User: The target is an ester cyclase from a Chloroflexota bacterium.

Target sequence: MSTAENKSLIRRYVEEIYNKANLNALDELLAPNYTRYLATGAPLNRDQQRQRLAGMRAAFPDIHLEVVRLIAENDFVTMQVIVRGTQRGAFMGVEPTGRAIAVPAIDIVRIENGKMVEHWGGMDLSVLMQQLKG

Starting binder sequence: DAMLKSLRAIYKAAKRASQSKNPEMREIAKLALKELGRYRKAMKNPEIKKNLKKYLKAFRKNQKKVDKKLKKKR

In silico complex, binder last:
């Protein structure tokens, strides 16, 4: 696939998952063998990523991803984004305070056969924890 | 350690991106490497590790609640 097609896939991921809250779209966007590597624990498979995204929306019902840059090269796309939302549920051991978050995130994604297959990175945990605790 | 495995994978991916011919990708990748370095240094502190374990336990508990809601919708 072209780099333009790969960037389009990532924009669709942002739109469907965050803007439309359509987690069922994950089956179309993520490969069956999708693996996500996060600094918070063991690698996640596709079902575990779906569970994680549902948990984030439960804590931040208005979660929104502001895309700063998308850079594609070969079968990789790097996205630089800001994760925005208002904490309405418990998250990461912090009870909701109604505080808004604006957390920078850098994700690197490998795309194969029109689907996301490997996914590295995420929110800057230092910034996230600072904003959750005040 | 599964967390360490994930951190090594993220580092390798960011390092690969930092060698890109695209200067914007190199810039973003270097920011990711700096962020990861700060995180790895912080994780050497036992008090920070203890707090992370507390957060991960709370995260898993919240994940179970979300899973139940998804099953009811299906």
């Amino acid at each position: 696939m072209s780099t333009a097609e790969n960037k389009s896939l990532i924009r669709r991921y942002v739109e469907e998952i965050y803007n439309k809250a359509n987690l069922n779209a994950l089956d179309e966007l993520l490969a069956p063998n999708y693996t996500r590597y996060l600094a918070t624990g063991a690698p996640l498979n596709r079902d575990q990523q779906r569970q994680r995204l549902a948990g984030m929306r439960a804590a931040f019902p208005d979660i929104h991803l502001e895309v700063v840059r998308l850079i594609a090269e070969n079968d990789f796309v790097t996205m630089q984004v800001i994760v925005r939302g208002t904490q309405r549920g418990a998250f990461m051991g912090v009870e909701p305070t109604g505080r808004a978050i604006a957390v920078p995130a850098i994700d690197i994604v490998r795309i194969e056969n029109g689907k996301m297959v490997e996914h590295w990175g995420g929110m800057d945990l230092s910034v996230l924890m600072q904003q959750l605790k005040g | 350690d599964a967390m360490l495995k994930s951190l090594r994978a993220i580092y390798k991916a960011a390092k690969r991106a930092s060698q890109s011919k695209n200067p914007e990708m190199r810039e973003i990748a270097k920011l990711a490497l700096k962020e990861l370095g700060r995180y790895r240094k912080a994780m050497k502190n036992p008090e920070i590790k203890k707090n992370l374990k507390k957060y991960l336990k709370a995260f898993r508990k919240n994940q179970k609640k979300v899973d139940k809601k998804l099953k009811k919708k299906r």

Expert: All structures here, and all gains, losses and ties in binding, are computed rather than measured.

User: Weaker or stronger: the binder with I28L?

Expert: Neither, by prediction. In helix 2, the binder's Ile28 rests against the target's Arg69, Thr78, Gln80 and Ile106. The similarly sized leucine keeps all but Ile106, apparently enough. The starting design remains the reference, the best so far, on which each mutant is built.

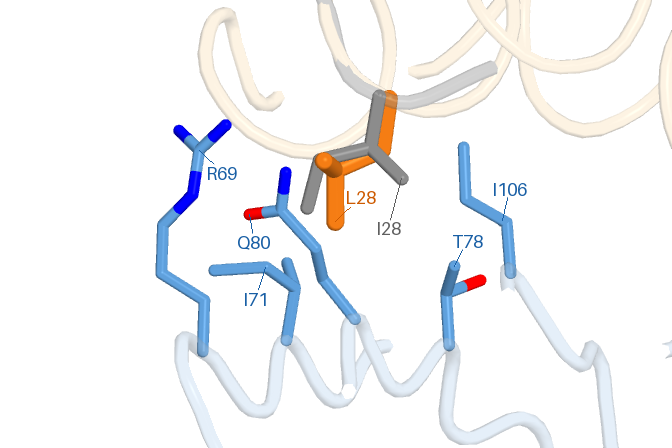
I28L near the target's Arg69, Thr78, Gln80 and Ile106, with the old side chain gray, the new one orange and target residues blue. Each close-up shows one of several predicted models, with close polar atoms joined by dashes; the description keeps to bonds found in a majority of the models.

User: Can you tell me whether V66F damages the interface?

Expert: No, predicted binding holds. Valine and phenylalanine alike only graze the target's Gln51 from helix 3. New contacts elsewhere, including binder Phe59 with target Gln48, bring no net gain, so the reference stays.

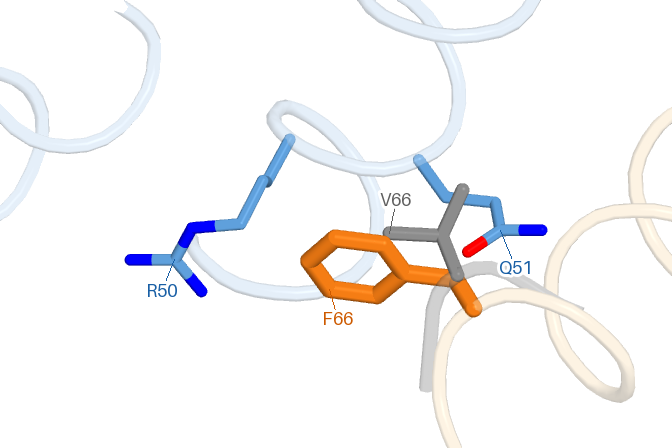
V66F near the target's Arg50 and Gln51, with the old binder overlaid on the new pose.

User: Explain what Y39L with Y55F does to binding.

Expert: The pair leaves predicted binding about unchanged. Binder Leu39 loses tyrosine's hydrogen bond to the target's Ala39 backbone and hardly reaches Leu125. Binder Phe55 loses a hydrogen bond to target Lys133 but lies against Met92, Leu125, Met129 and Leu132. That hydrophobic packing may offset the losses. Neither substitution is kept.

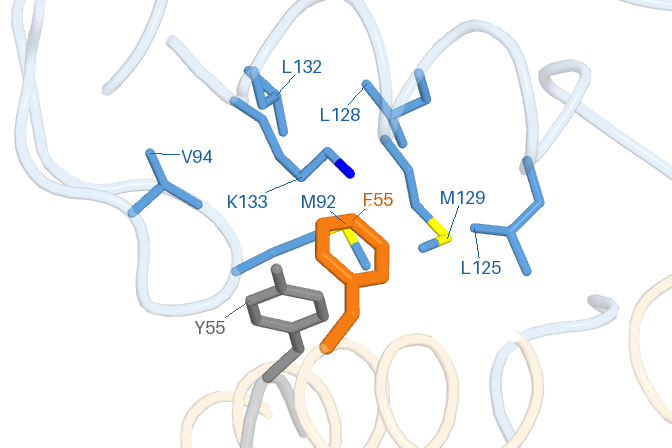
Y55F among the target's Met92, Leu125, Met129, Leu132 and Lys133.

User: Claim: the S6A, Y55T mutant and the reference bind about equally. True or false?

Expert: False; the mutant is predicted to bind far worse. In helix 1, binder Ala6 lacks the hydroxyl for serine's hydrogen bond to the target's Gly41 backbone. The short binder Thr55 retains target Met92 but loses Met129 and Lys133. Either loss could be responsible.

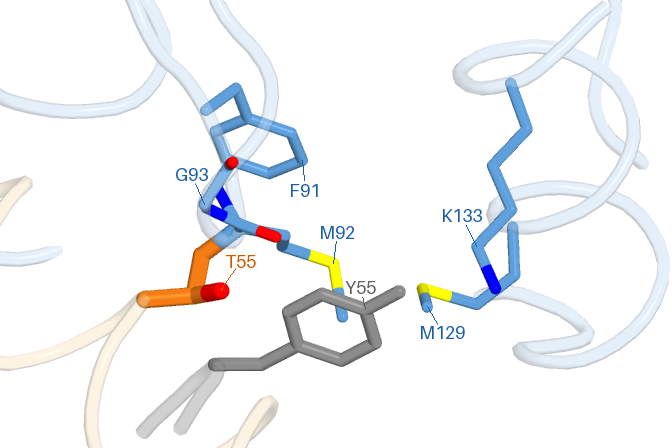
Y55T near the target's Met92, Met129 and Lys133.

User: Does A9I hurt binding?

Expert: Yes, it hurts predicted binding. Isoleucine meets the target's Tyr37 just as alanine does, while binder Met3 loses target Gly41. The branched side chain may nudge helix 1 out of place, so Ala9 stays.

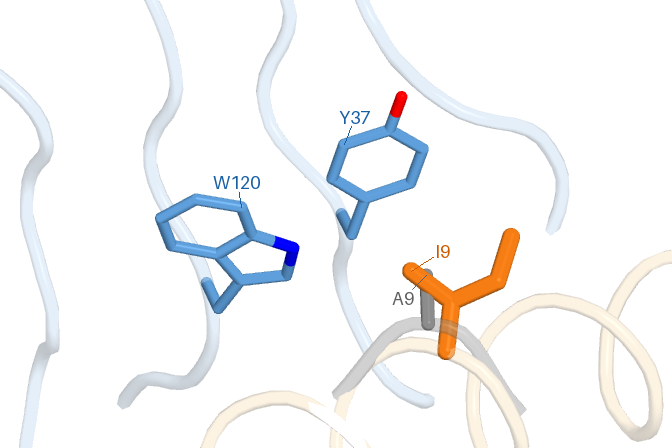
A9I beside the target's Tyr37 and Trp120.

User: Does L52F weaken the interaction?

Expert: No, the modelled interaction is essentially unaffected. Leu52, in the binder's helix 3, has no consistent target contact, whereas phenylalanine reaches the target's Leu125 and Met129. The contacts don't explain why this earns nothing, and the reference stands.

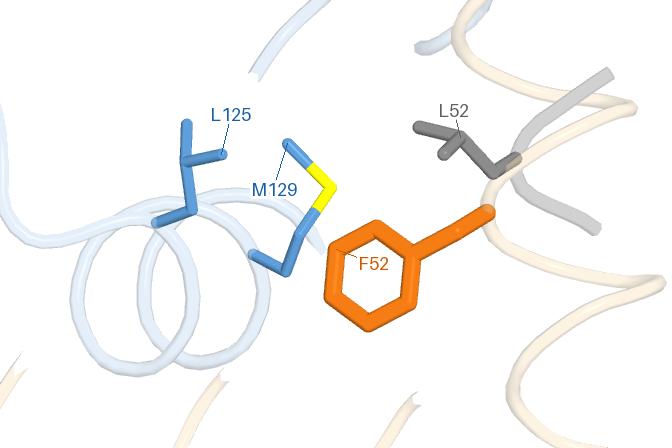
L52F beside the target's Leu125 and Met129.

User: Weaker or stronger: the binder with L7F and M25S?

Expert: Far weaker, by prediction, and the binder sits differently. Its residue 7 moves from the target's Ala39 to Trp120. Binder Met25 covers Ile71 and Thr78 on the target's strands, but serine only brushes Ile71. Added bulk at one site or lost packing at the other could drive the shift.

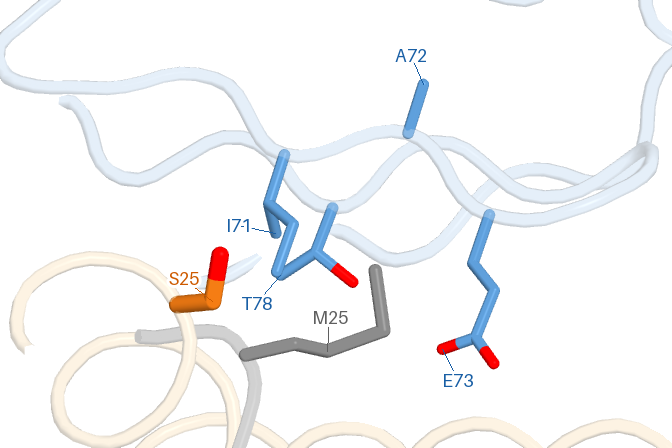
M25S near the target's Ile71, Glu73 and Thr78.

User: Would M25K with A32S damage the interface?

Expert: Yes, predicted binding suffers greatly, and no reliable bound arrangement emerges. In the reference, binder Met25 touches target Ile71 and Thr78, and binder Ala32 touches target Ile106. A charge and a hydroxyl plausibly suit these largely nonpolar spots poorly, though their effects can't be separated.

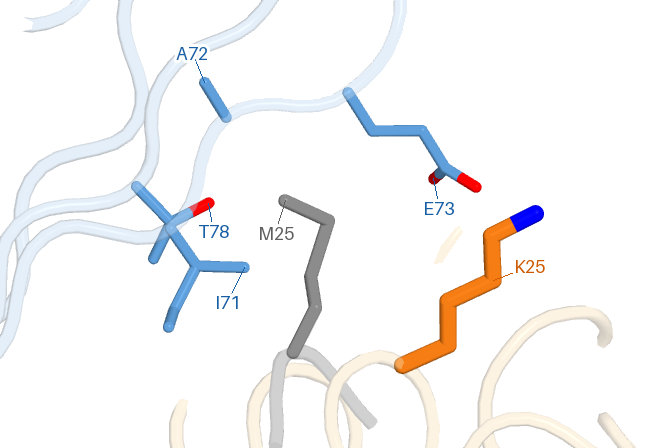
M25K near the target's Ile71 and Thr78, with the mutant overlaid on the earlier design's pose.

User: Explain what E24Q with I28Y does to binding.

Expert: It severely impairs predicted binding, leaving the binder's placement uncertain. Binder Glu24 normally leans on target Ile71, and Ile28 nestles against the target's strands. Tyrosine may be too big where leucine fits, but the charge lost at position 24 could also matter.

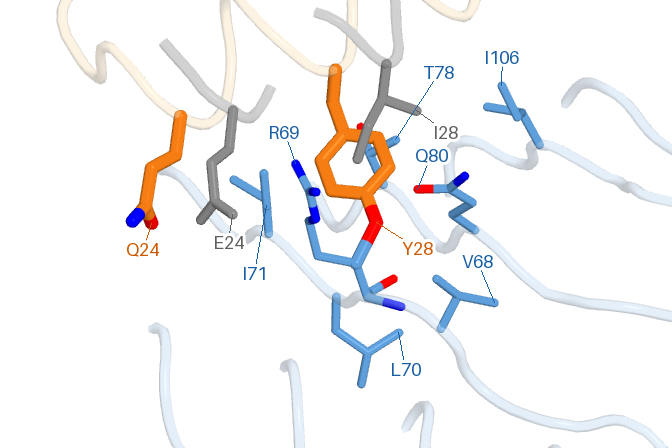
I28Y and E24Q near the target's Arg69, Ile71, Thr78, Gln80 and Ile106.

User: Claim: the E35Q, Q63S mutant and the reference bind about equally. True or false?

Expert: False; the mutant is predicted to bind better. Binder Glu35, in helix 2, puts a negative charge beside the target's Asp124. Glutamine keeps that contact without the charge, plausibly easing repulsion. In helix 3, binder Ser63 lightly touches target Gln51, Arg52 and Gly55, where Gln63 has no lasting contact. Either may contribute, and both enter the new reference.

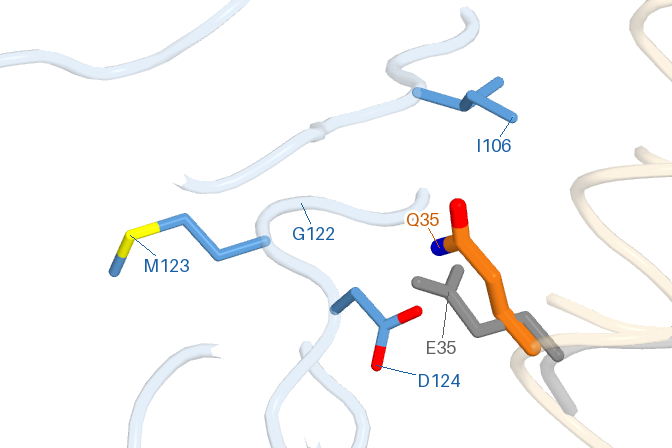
E35Q near the target's Gly122, Met123 and Asp124.

User: Does N51Y hurt binding?

Expert: Yes, predicted binding falls. Binder Asn51, in helix 3, has no persistent partner, and tyrosine only skims the target's Met129. So small a change in contacts doesn't explain the drop. Asn51 stays.

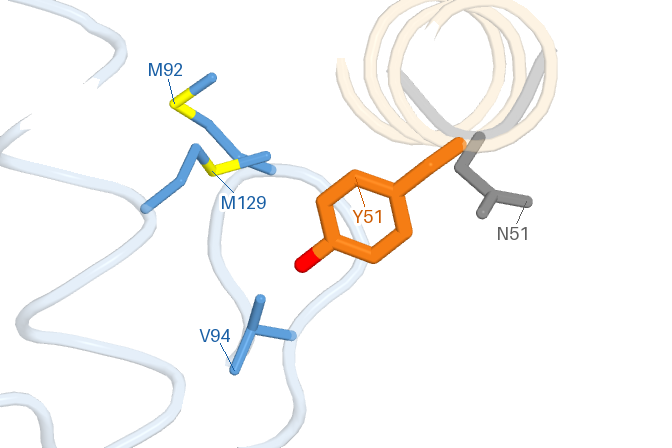
N51Y near the target's Met92, Val94 and Met129.

User: Does A58E with K71I weaken the interaction?

Expert: No, the computed interaction is about the same. Binder position 58 makes no regular target contact either way. K71I removes a positive charge near the target's Arg50, but binder Met3 and Leu56 lose target Thr40. These effects may cancel, and the reference stays.

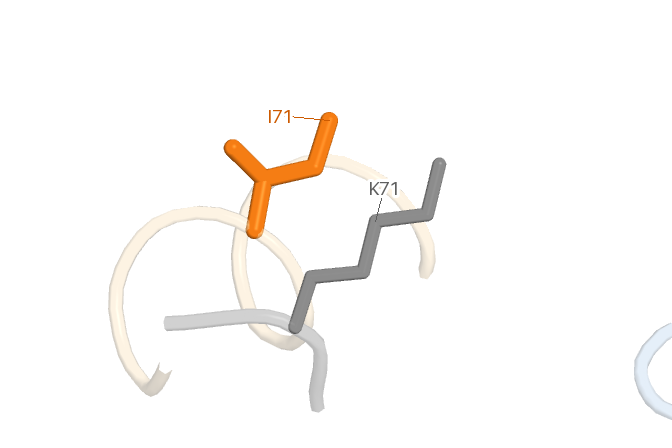
K71I with the old binder overlaid on the new pose and no target residue close enough to draw.

User: Weaker or stronger: the binder with A9W and I10V?

Expert: Much weaker, by prediction. Binder Trp9 adds target Pro43 to alanine's contact with Tyr37. The shorter Val10 keeps target Tyr37 and Leu38 but gives up Ala39 and Gly121. The binder's Ala2 and Met3 also lose contacts, suggesting that helix 1 seats less well.

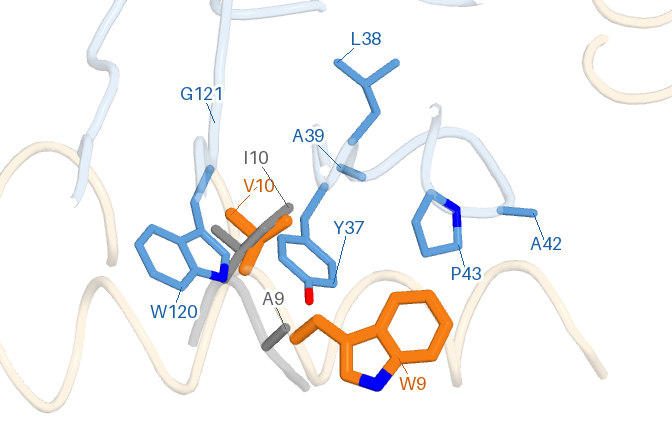
I10V and A9W near the target's Tyr37, Leu38, Ala39, Pro43 and Gly121.

User: Can you tell me whether L31Y damages the interface?

Expert: No, binding is expected to hold. Binder Leu31 just grazes the target's Gln80 and Ile106, while tyrosine rests more fully on Ile106. This helix 2 position seems to have room for a ring without profiting from it, so leucine stays.

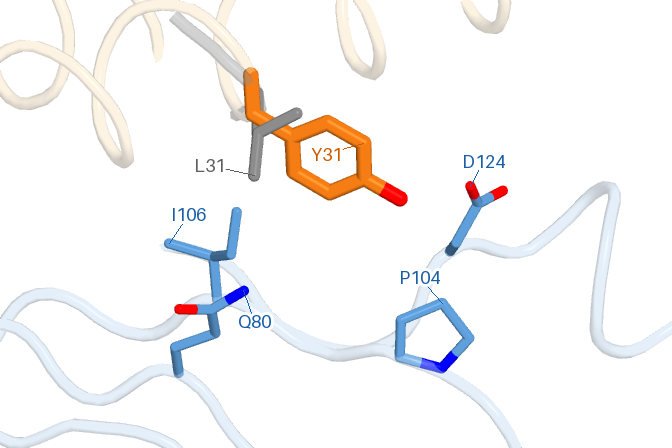
L31Y near the target's Gln80, Pro104 and Ile106.

User: Explain what L7I with A9L does to binding.

Expert: It impairs predicted binding. The partners are unchanged: target Ala39 for binder position 7, and target Tyr37 for position 9. Contacts alone don't explain the loss, but together with A9I and the A9W mutant, it suggests little room beside Tyr37. L7I may share the blame.

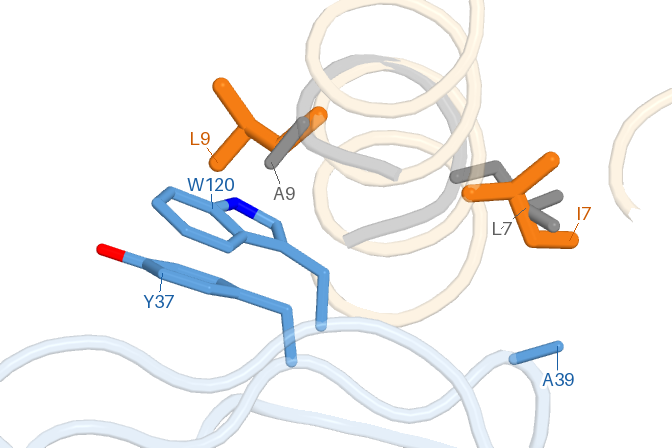
A9L and L7I near the target's Tyr37, Ala39 and Trp120.

User: Claim: the S63F mutant and the reference bind about equally. True or false?

Expert: False; the mutant is predicted to bind worse. Phenylalanine replaces serine's light touch with packing against the target's Gln48 and Gln51, and binder Val66 also settles on Gln51. Despite the added contact, this polar surface may suit a hydrophobic ring poorly. Ser63 stays.

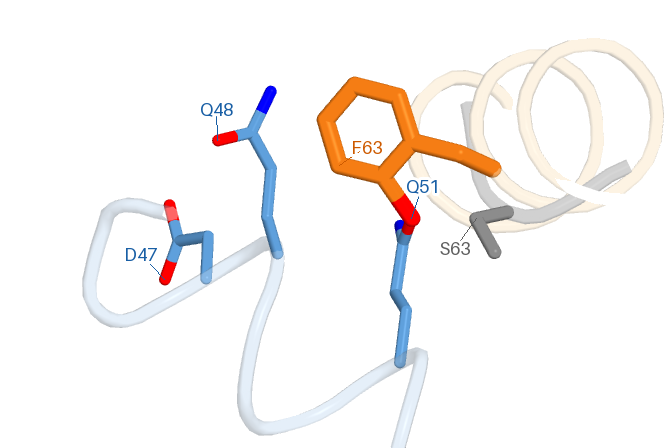
S63F near the target's Asp47, Gln48 and Gln51, with the old binder overlaid on the new pose.

User: Does S6M with R74D hurt binding?

Expert: Yes, it hurts predicted binding badly. Binder Met6 reaches target Tyr37, Ala42 and Pro43 but forfeits the hydrogen bond to Gly41, and binder Met3 loses target Thr40 and Gly41. At the binder's tail, Asp74 loses arginine's hydrogen bond to target Asn24. The echo of the S6A mutant points toward Ser6, though neither mutant isolates it.

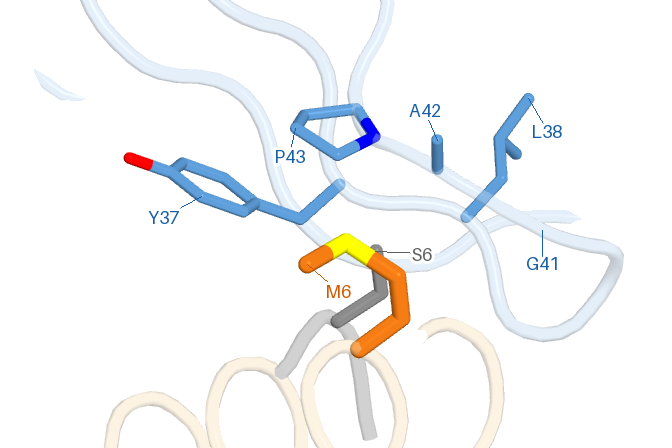
S6M near the target's Tyr37, Gly41, Ala42 and Pro43.

User: Does Y39D weaken the interaction?

Expert: No, the predicted interaction tightens. Binder Asp39 still touches target Ala39, but its backbone hydrogen-bond partner switches from Ala39 to target Leu125. The binder's Ala42 and Met43 now pack against Leu125 too, perhaps because the smaller side chain lets helix 2 approach. These gains seem to outweigh a like charge near target Asp124 and lost contacts with target Thr40 and Gly121. This mutant becomes the reference.

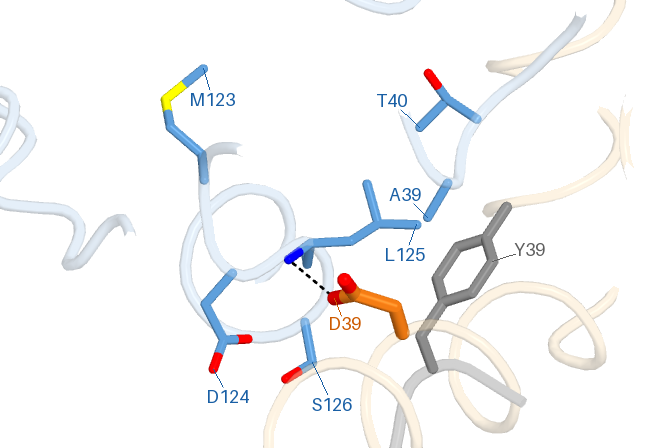
Y39D near the target's Ala39, Asp124, Leu125 and Ser126.

User: Which design is best overall?

Expert: The one carrying E35Q, Y39D and Q63S, which is predicted to bind far better than the start, with a confidently modelled interface.

Final sequence: DAMLKSLRAIYKAAKRASQSKNPEMREIAKLALKQLGRDRKAMKNPEIKKNLKKYLKAFRKNSKKVDKKLKKKR

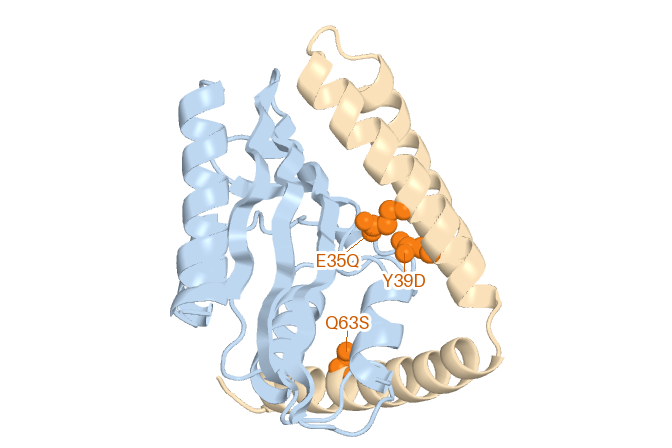
The final complex, with the target pale blue, the binder pale orange and side chains that differ from the start as orange spheres.

User: What does this target want from a binder?

Expert: In helix 1, the predictions favor a small Ala9 against the target's Tyr37, Ser6 hydrogen-bonded to the target's Gly41 backbone, and Ile10 filling the space by target Leu38 and Trp120. In helix 2, they favor nonpolar Met25, Ile28 or Leu28, and Ala32 over the target's Ile71, Thr78 and Ile106. Apart from positions 9 and 28, these preferences rest on paired substitutions.

Near the target's Asp124, they favor polar groups that reach its backbone. In the final model, binder Gln35 hydrogen-bonds to target Gly122 and Met123, and binder Asp39 to target Leu125, while binder Arg38 forms a salt bridge with Asp124. In helix 3, they favor an aromatic residue at 55 by target Met92 and a small, polar Ser63, which ends up hydrogen-bonded to target Gln51.

They argue against bulk at binder position 9, polar replacements for Met25, tyrosine at 51 and phenylalanine at 63. Rings at 31, 52 and 66 are tolerated, but bring no predicted gain.